User: The target is Na(+)-translocating NADH-quinone reductase subunit B from Gammaproteobacteria.

Target sequence: MPISLTHLKMQLKVEKVVFHSLDLSLYQVSAVVGGQELLVTDDDGKPLRDHSLHGLQKHFKAVRAESHVLRQQSAYDEMVGHNHSAADNTMEIPIAINPMV

Starting minibinder: SPGLSPKERLAEDQRILRAFIRRANRVIIFVVIALAAGKPLEKGLKLAQQDARELTRAVRRYGSDPELRRIGKINVKELKELIEEAEEAIAAQQ

Advisor: All structures and outcomes here are computed predictions rather than measurements, and real binding may differ.

User: Might changing the binder's isoleucine 29 to aspartate weaken binding?

Advisor: Yes, far poorer binding is expected. Ile29, on helix 1, rests against target Leu70 and Gln72, and with aspartate no reliable complex emerges. Burying a charge there may be costly.

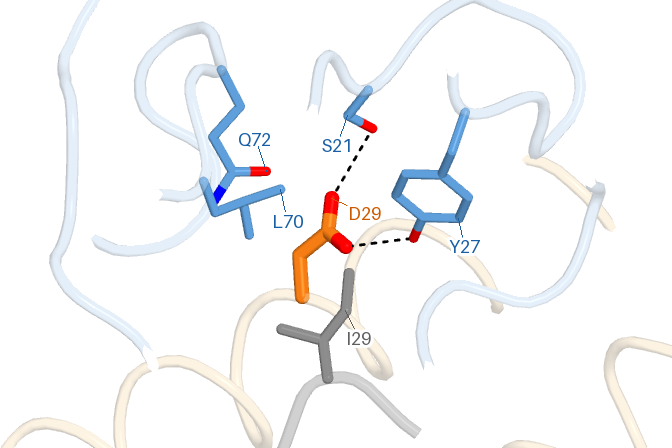
Isoleucine 29 to aspartate, with the old side chain gray, the new one orange, and target Ser21, Tyr27, Leu70 and Gln72 blue. These views use one predicted model apiece and draw its polar contacts as dashes; the text follows the consensus of the predictions, so the two can differ.

User: Does isoleucine 29 to aspartate together with asparagine 75 to leucine make a better binder than the starting design?

Advisor: Yes, it is predicted to bind better, and becomes the best design so far. On helix 3, Leu75 lies against target His51, replacing hydrogen bonds to that residue's backbone and target Ser25. The binder shifts, and its Asp29 hydrogen-bonds to target Tyr27 and touches Leu53. Since aspartate alone fares badly, leucine probably permits a pose that accommodates it.

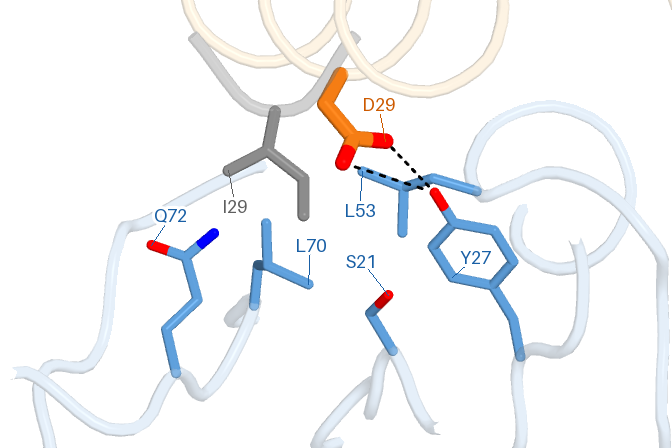
Isoleucine 29 to aspartate, near target Tyr27, Leu53 and Leu70.

User: Can you tell me whether alanine 36 to tryptophan damages the interface?

Advisor: Yes, predicted binding suffers. This helix 1 position keeps its contact with target Ile95 and adds Gln57, but binder Val32 loses touch with that isoleucine. The bulky ring may disturb the neighboring fit.

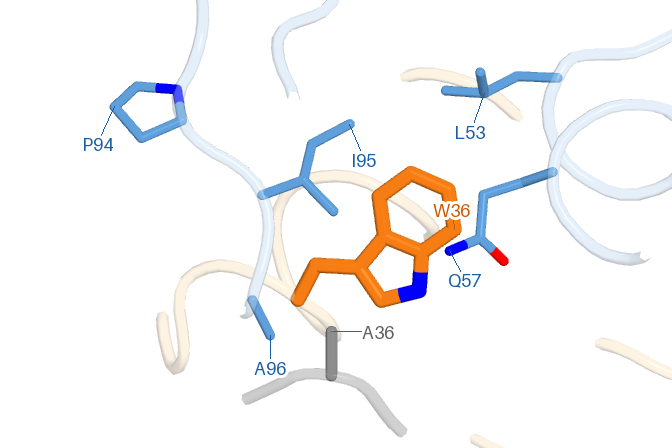
Alanine 36 to tryptophan, near target Gln57 and Ile95.

User: Might arginine 22 to isoleucine, isoleucine 28 to valine, glutamate 78 to methionine and glutamate 85 to aspartate give poorer binding?

Advisor: Yes, much poorer binding is expected, with no dependable pose. Beforehand, Arg22 touches target Leu24, Ile28 touches target Ser52, and both glutamates hydrogen-bond to target His54. Methionine also cannot keep Glu78's salt bridge to target Lys58, though no single substitution can be blamed.

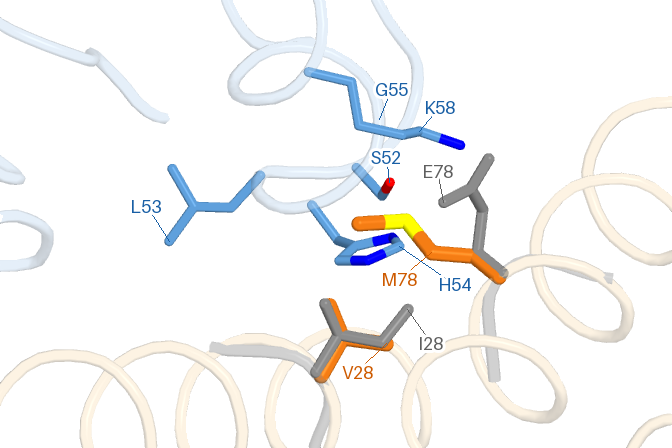
Glutamate 78 to methionine and isoleucine 28 to valine, laid onto the earlier pose near target Ser52, His54 and Lys58.

User: Does a variant with arginine 18 to lysine, isoleucine 21 to phenylalanine, glutamate 78 to aspartate and glutamate 81 to alanine beat the best design so far?

Advisor: No, it is predicted to be far poorer and cannot be placed reliably. Arg18 and Ile21 originally meet target Leu24, while both glutamates pair with target Lys58. Disturbing either patch could contribute.

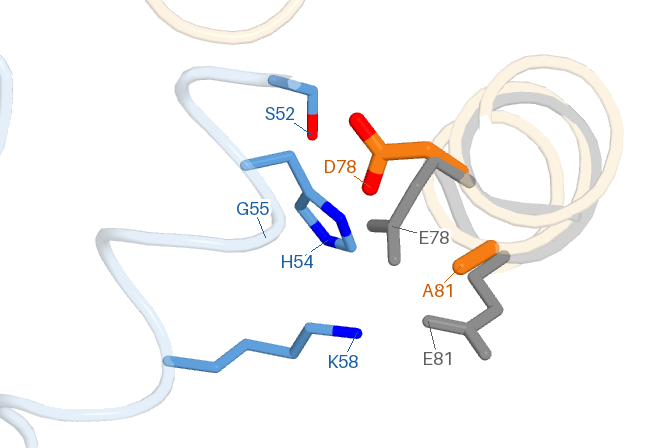
Glutamate 78 to aspartate and glutamate 81 to alanine, laid onto the earlier pose near target His54 and Lys58.

User: Would glutamine in place of phenylalanine 30 harm the interface?

Advisor: No, predicted binding benefits, so phenylalanine 30 to glutamine is carried forward. Neither side chain at this helix 1 position steadily touches the target. Binder Leu75 gains contact with target Ser52, but that hardly explains the improvement.

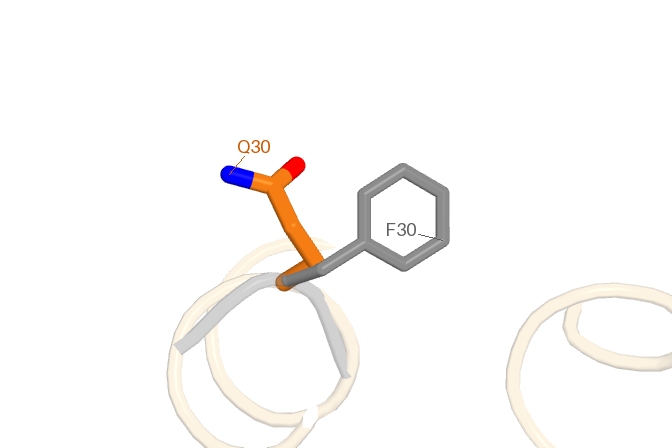
Phenylalanine 30 to glutamine, with no target residue close enough to draw.

User: Might the leucine 75 to glutamine variant bind more poorly?

Advisor: Yes, a large drop is expected. Leucine sits against target His51 and Ser52, whereas glutamine yields no convincing complex. As with asparagine earlier, a polar amide here seems unsuitable when the binder carries Asp29.

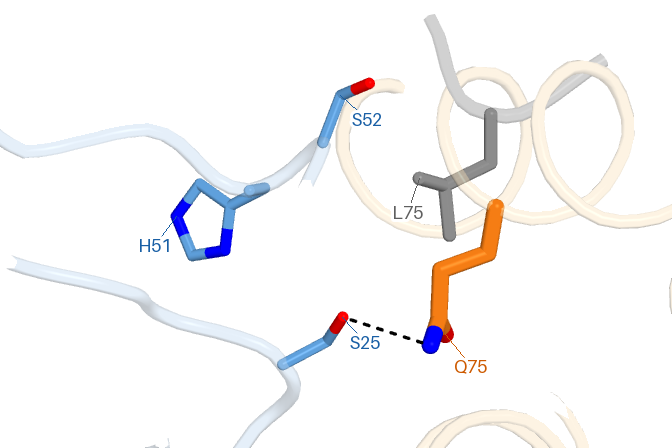
Leucine 75 to glutamine, near target Ser25, His51 and Ser52.

User: Is asparagine 25 to leucine with alanine 36 to isoleucine an improvement?

Advisor: No, modelled binding is far poorer, and the pose is uncertain. Leucine cannot reproduce binder Asn25's hydrogen bonds to target Ser25 and Tyr27, and isoleucine may crowd target Ile95, which Ala36 touches. Either could be responsible.

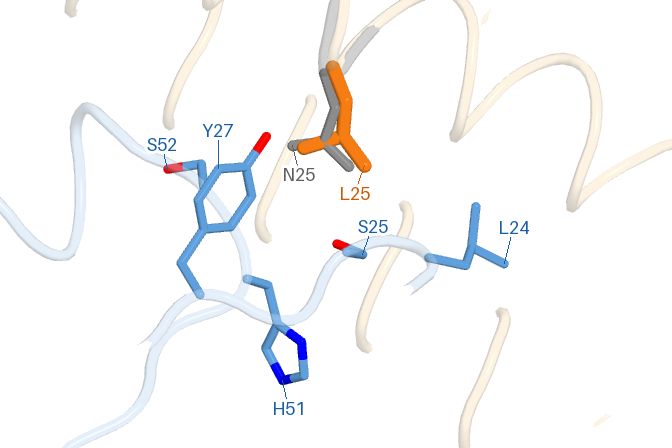
Asparagine 25 to leucine, laid onto the earlier pose near target Ser25 and Tyr27.

User: Do alanine 34 to aspartate, leucine 35 to isoleucine, arginine 61 to lysine and glutamate 87 to lysine damage the interface?

Advisor: No, binding is predicted to improve, and all four join the best design so far. Spread over the three helices, none steadily contacts the target before or after. Binder Arg70 loses a hydrogen bond to target His51, so the contacts leave the gain unexplained.

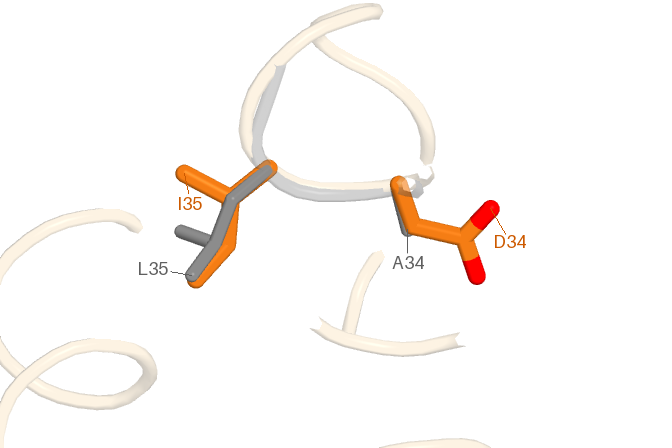
Alanine 34 to aspartate and leucine 35 to isoleucine, with no target residue close enough to draw.

User: Might glutamate 78 to aspartate, on its own, weaken binding?

Advisor: Yes, poorer binding is expected. Aspartate keeps the links from helix 3 to target His54 and Lys58, but trades a hydrogen bond to the backbone of target Gly55 for one to Ser52. Glutamate's longer reach apparently suits this site better.

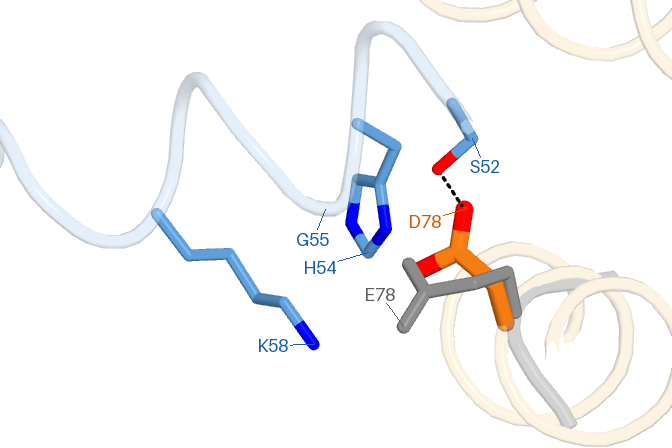
Glutamate 78 to aspartate, near target Ser52, His54, Gly55 and Lys58.

User: Is the binder better with isoleucine 71 to glutamate, leucine 75 to methionine, glutamate 78 to arginine and glutamate 81 to aspartate?

Advisor: No, it is predicted to be much poorer, without a trustworthy pose. Ile71 and Leu75 originally touch target His51, and both glutamates pair with target Lys58. Arginine may repel that lysine, although the four effects cannot be separated.

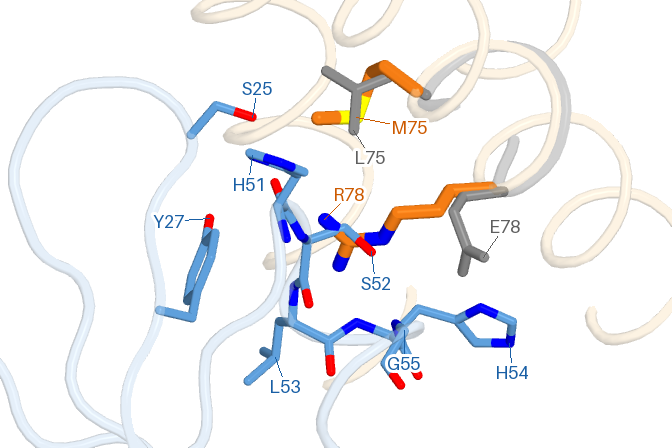
Glutamate 78 to arginine and leucine 75 to methionine, laid onto the earlier pose near target His51, Ser52 and His54.

User: Can you tell me whether valine 76 to alanine with lysine 77 to glutamate hurts the interface?

Advisor: Yes, computed binding suffers. Neither helix 3 position steadily touches the target, so the effect may be indirect. Binder Asn25 exchanges its hydrogen bonds to the side chains of target Ser25 and Tyr27 for bonds to the target backbone at Ser25 and His51.

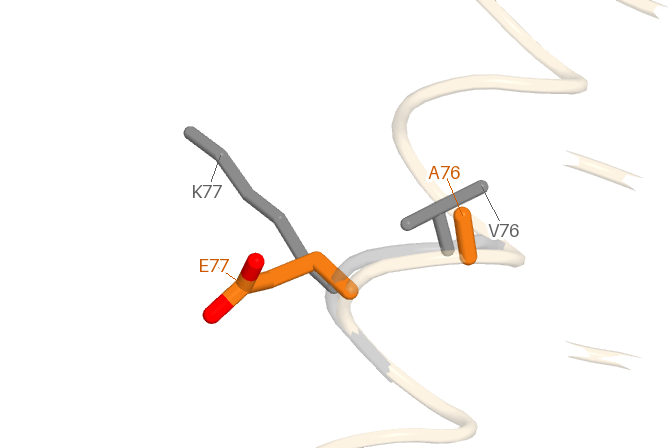
Valine 76 to alanine and lysine 77 to glutamate, with no target residue close enough to draw.

User: Might arginine 22 to lysine with aspartate 29 to serine bind more poorly?

Advisor: Yes, far poorer binding is expected. Lys22 still touches target Leu24. Ser29 keeps the hydrogen bond to target Tyr27 but no longer nestles against that ring or Leu53, and binder Leu75 loses target His51. The hydrogen bond alone may not be enough.

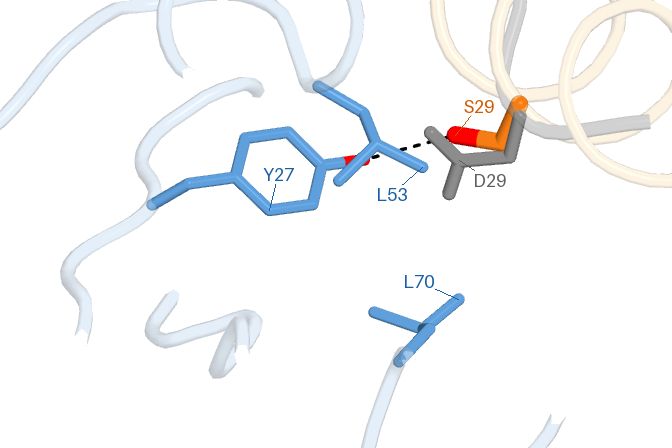
Aspartate 29 to serine, near target Tyr27, Leu53 and Leu70.

User: Does arginine 18 to tryptophan with arginine 70 to histidine improve on the best design so far?

Advisor: No, predicted binding is much weaker. Trp18 reaches target Ser25 as well as Leu24, but binder Ile21 and Arg22 lose that leucine, perhaps displaced by the ring. Binder His70 also lacks the arginine's faint contact with target His51.

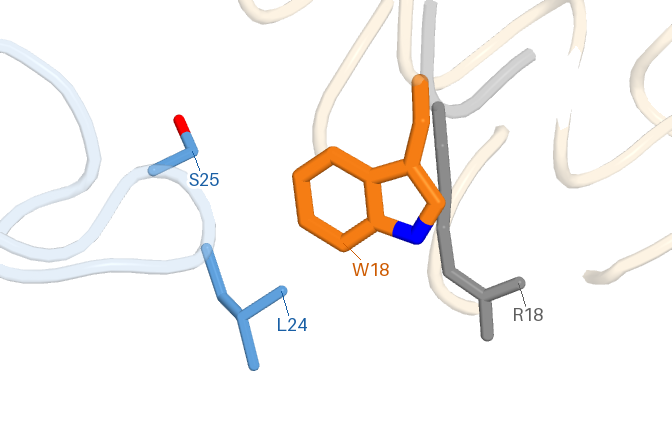
Arginine 18 to tryptophan, near target Leu24 and Ser25.

User: Would arginine 18 to valine, asparagine 25 to serine, aspartate 29 to methionine and isoleucine 71 to threonine damage the interface?

Advisor: Yes, modelled binding suffers greatly, and no reliable arrangement appears. Both hydrogen-bond partners of target Tyr27 change, along with residues touching target Leu24 and His51, so several losses may add up.

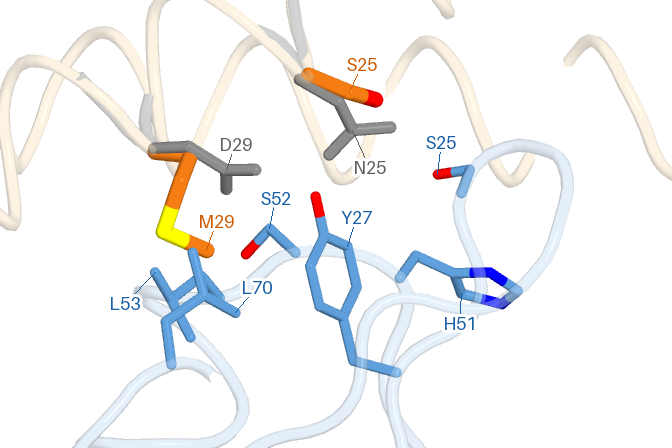
Aspartate 29 to methionine and asparagine 25 to serine, laid onto the earlier pose near target Ser25, Tyr27 and Leu53.

User: Might glutamate 42 to proline weaken binding?

Advisor: No, binding is expected to be similar, and the substitution is not kept. This helix 2 position has no lasting target contact with either side chain. Binder Lys77 approaches the like-charged target Lys58 without evident cost.

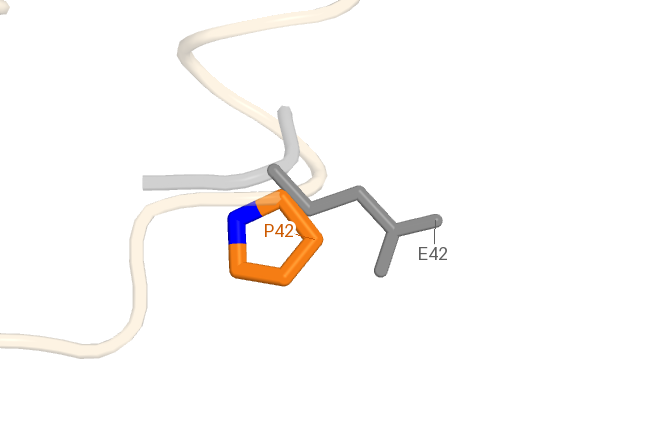
Glutamate 42 to proline, with no target residue close enough to draw.

User: Is the glutamate 81 to tryptophan variant a better binder?

Advisor: No, it is predicted to be poorer. On helix 3, a salt bridge to target Lys58 gives way to contacts with target His54 and Pro99. The pose shifts, and although binder Arg22 gains a salt bridge to target Asp23, binder Ile28 loses target Ser52. The new contacts apparently fail to compensate.

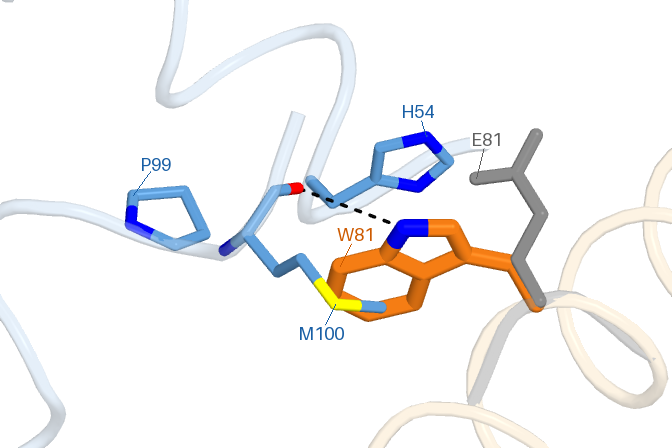
Glutamate 81 to tryptophan, with the old binder laid onto the new pose near target His54, Pro99 and Met100.

User: Do aspartate 29 to tyrosine, valine 32 to tryptophan, isoleucine 33 to phenylalanine and alanine 36 to serine harm the interface?

Advisor: Yes, predicted binding falls sharply, leaving no credible pose. The original helix 1 residues fit against target Tyr27, Leu53, His54, Ile93 and Ile95. Three added aromatic side chains plausibly overfill that space.

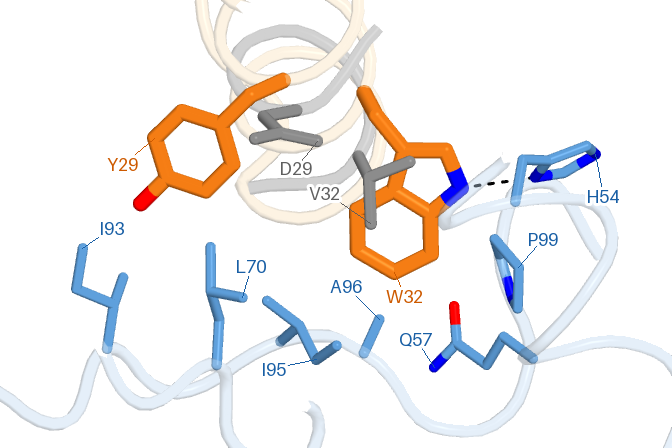
Aspartate 29 to tyrosine and valine 32 to tryptophan, near target His54, Leu70, Ile93 and Ile95.

User: Might aspartate 29 to arginine with arginine 70 to tyrosine give poorer binding?

Advisor: Yes, far poorer binding is expected. Arg29 leaves target Tyr27 and Leu53 for Ser21 and Leu70, while binder positions 70 and 75 both lose touch with target His51. The long, positive side chain may unsettle the fit, though its effect is not isolated.

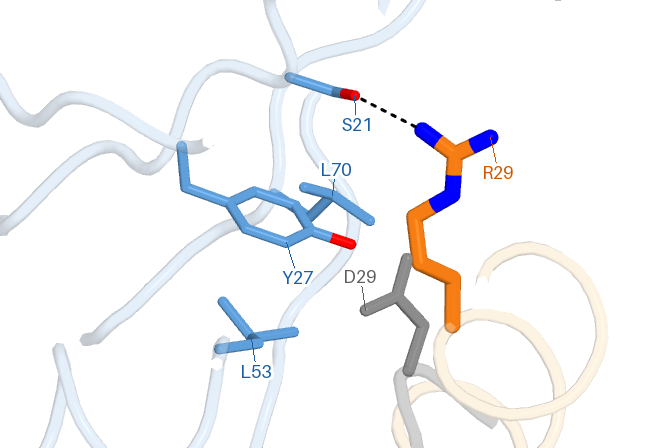
Aspartate 29 to arginine, near target Ser21, Tyr27, Leu53 and Leu70.

User: Which design is best overall?

Advisor: It combines isoleucine 29 to aspartate, phenylalanine 30 to glutamine, alanine 34 to aspartate, leucine 35 to isoleucine, arginine 61 to lysine, asparagine 75 to leucine and glutamate 87 to lysine. It is predicted to bind far better than the start, with a confidently modelled interface.

Final sequence: SPGLSPKERLAEDQRILRAFIRRANRVIDQVVIDIAAGKPLEKGLKLAQQDARELTRAVRKYGSDPELRRIGKILVKELKELIEEAKEAIAAQQ

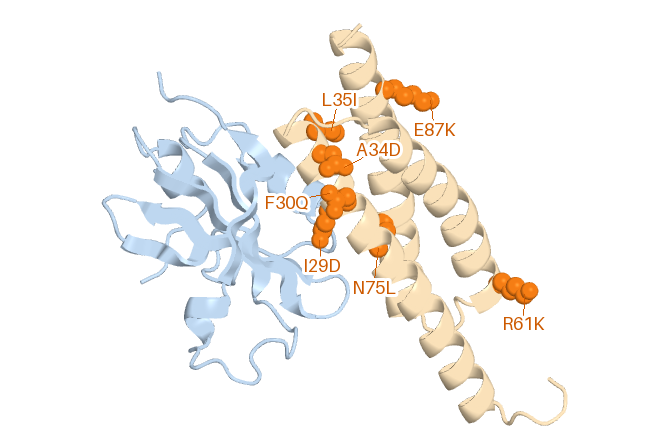
The final complex, with the target pale blue, the binder pale orange and side chains that differ from the start as orange spheres.

User: What does this target want from a binder?

Advisor: The predictions favor an interface carried by helices 1 and 3. On helix 1, Asn25 and Asp29 supply short polar side chains that hydrogen-bond to target Tyr27. To one side, binder Arg18, Ile21 and Arg22 cover target Leu24. To the other, the compact, nonpolar Val32, Ile33 and Ala36 meet target Leu53, Ile93 and Ile95.

On helix 3, they favor nonpolar Ile71, Ile74 and Leu75 around target His51, with the leucine especially important alongside binder Asp29. Glutamates at binder positions 78, 81 and 85 complement target His54 and Lys58.

The predictions argue against shortening binder Glu78, placing tryptophan at 36 or 81, or pairing Asp29 with a polar amide at 75. Adding aromatic bulk elsewhere on helix 1's contact face or replacing Asn25 or Asp29 also looks unfavorable, though that evidence comes from combined substitutions.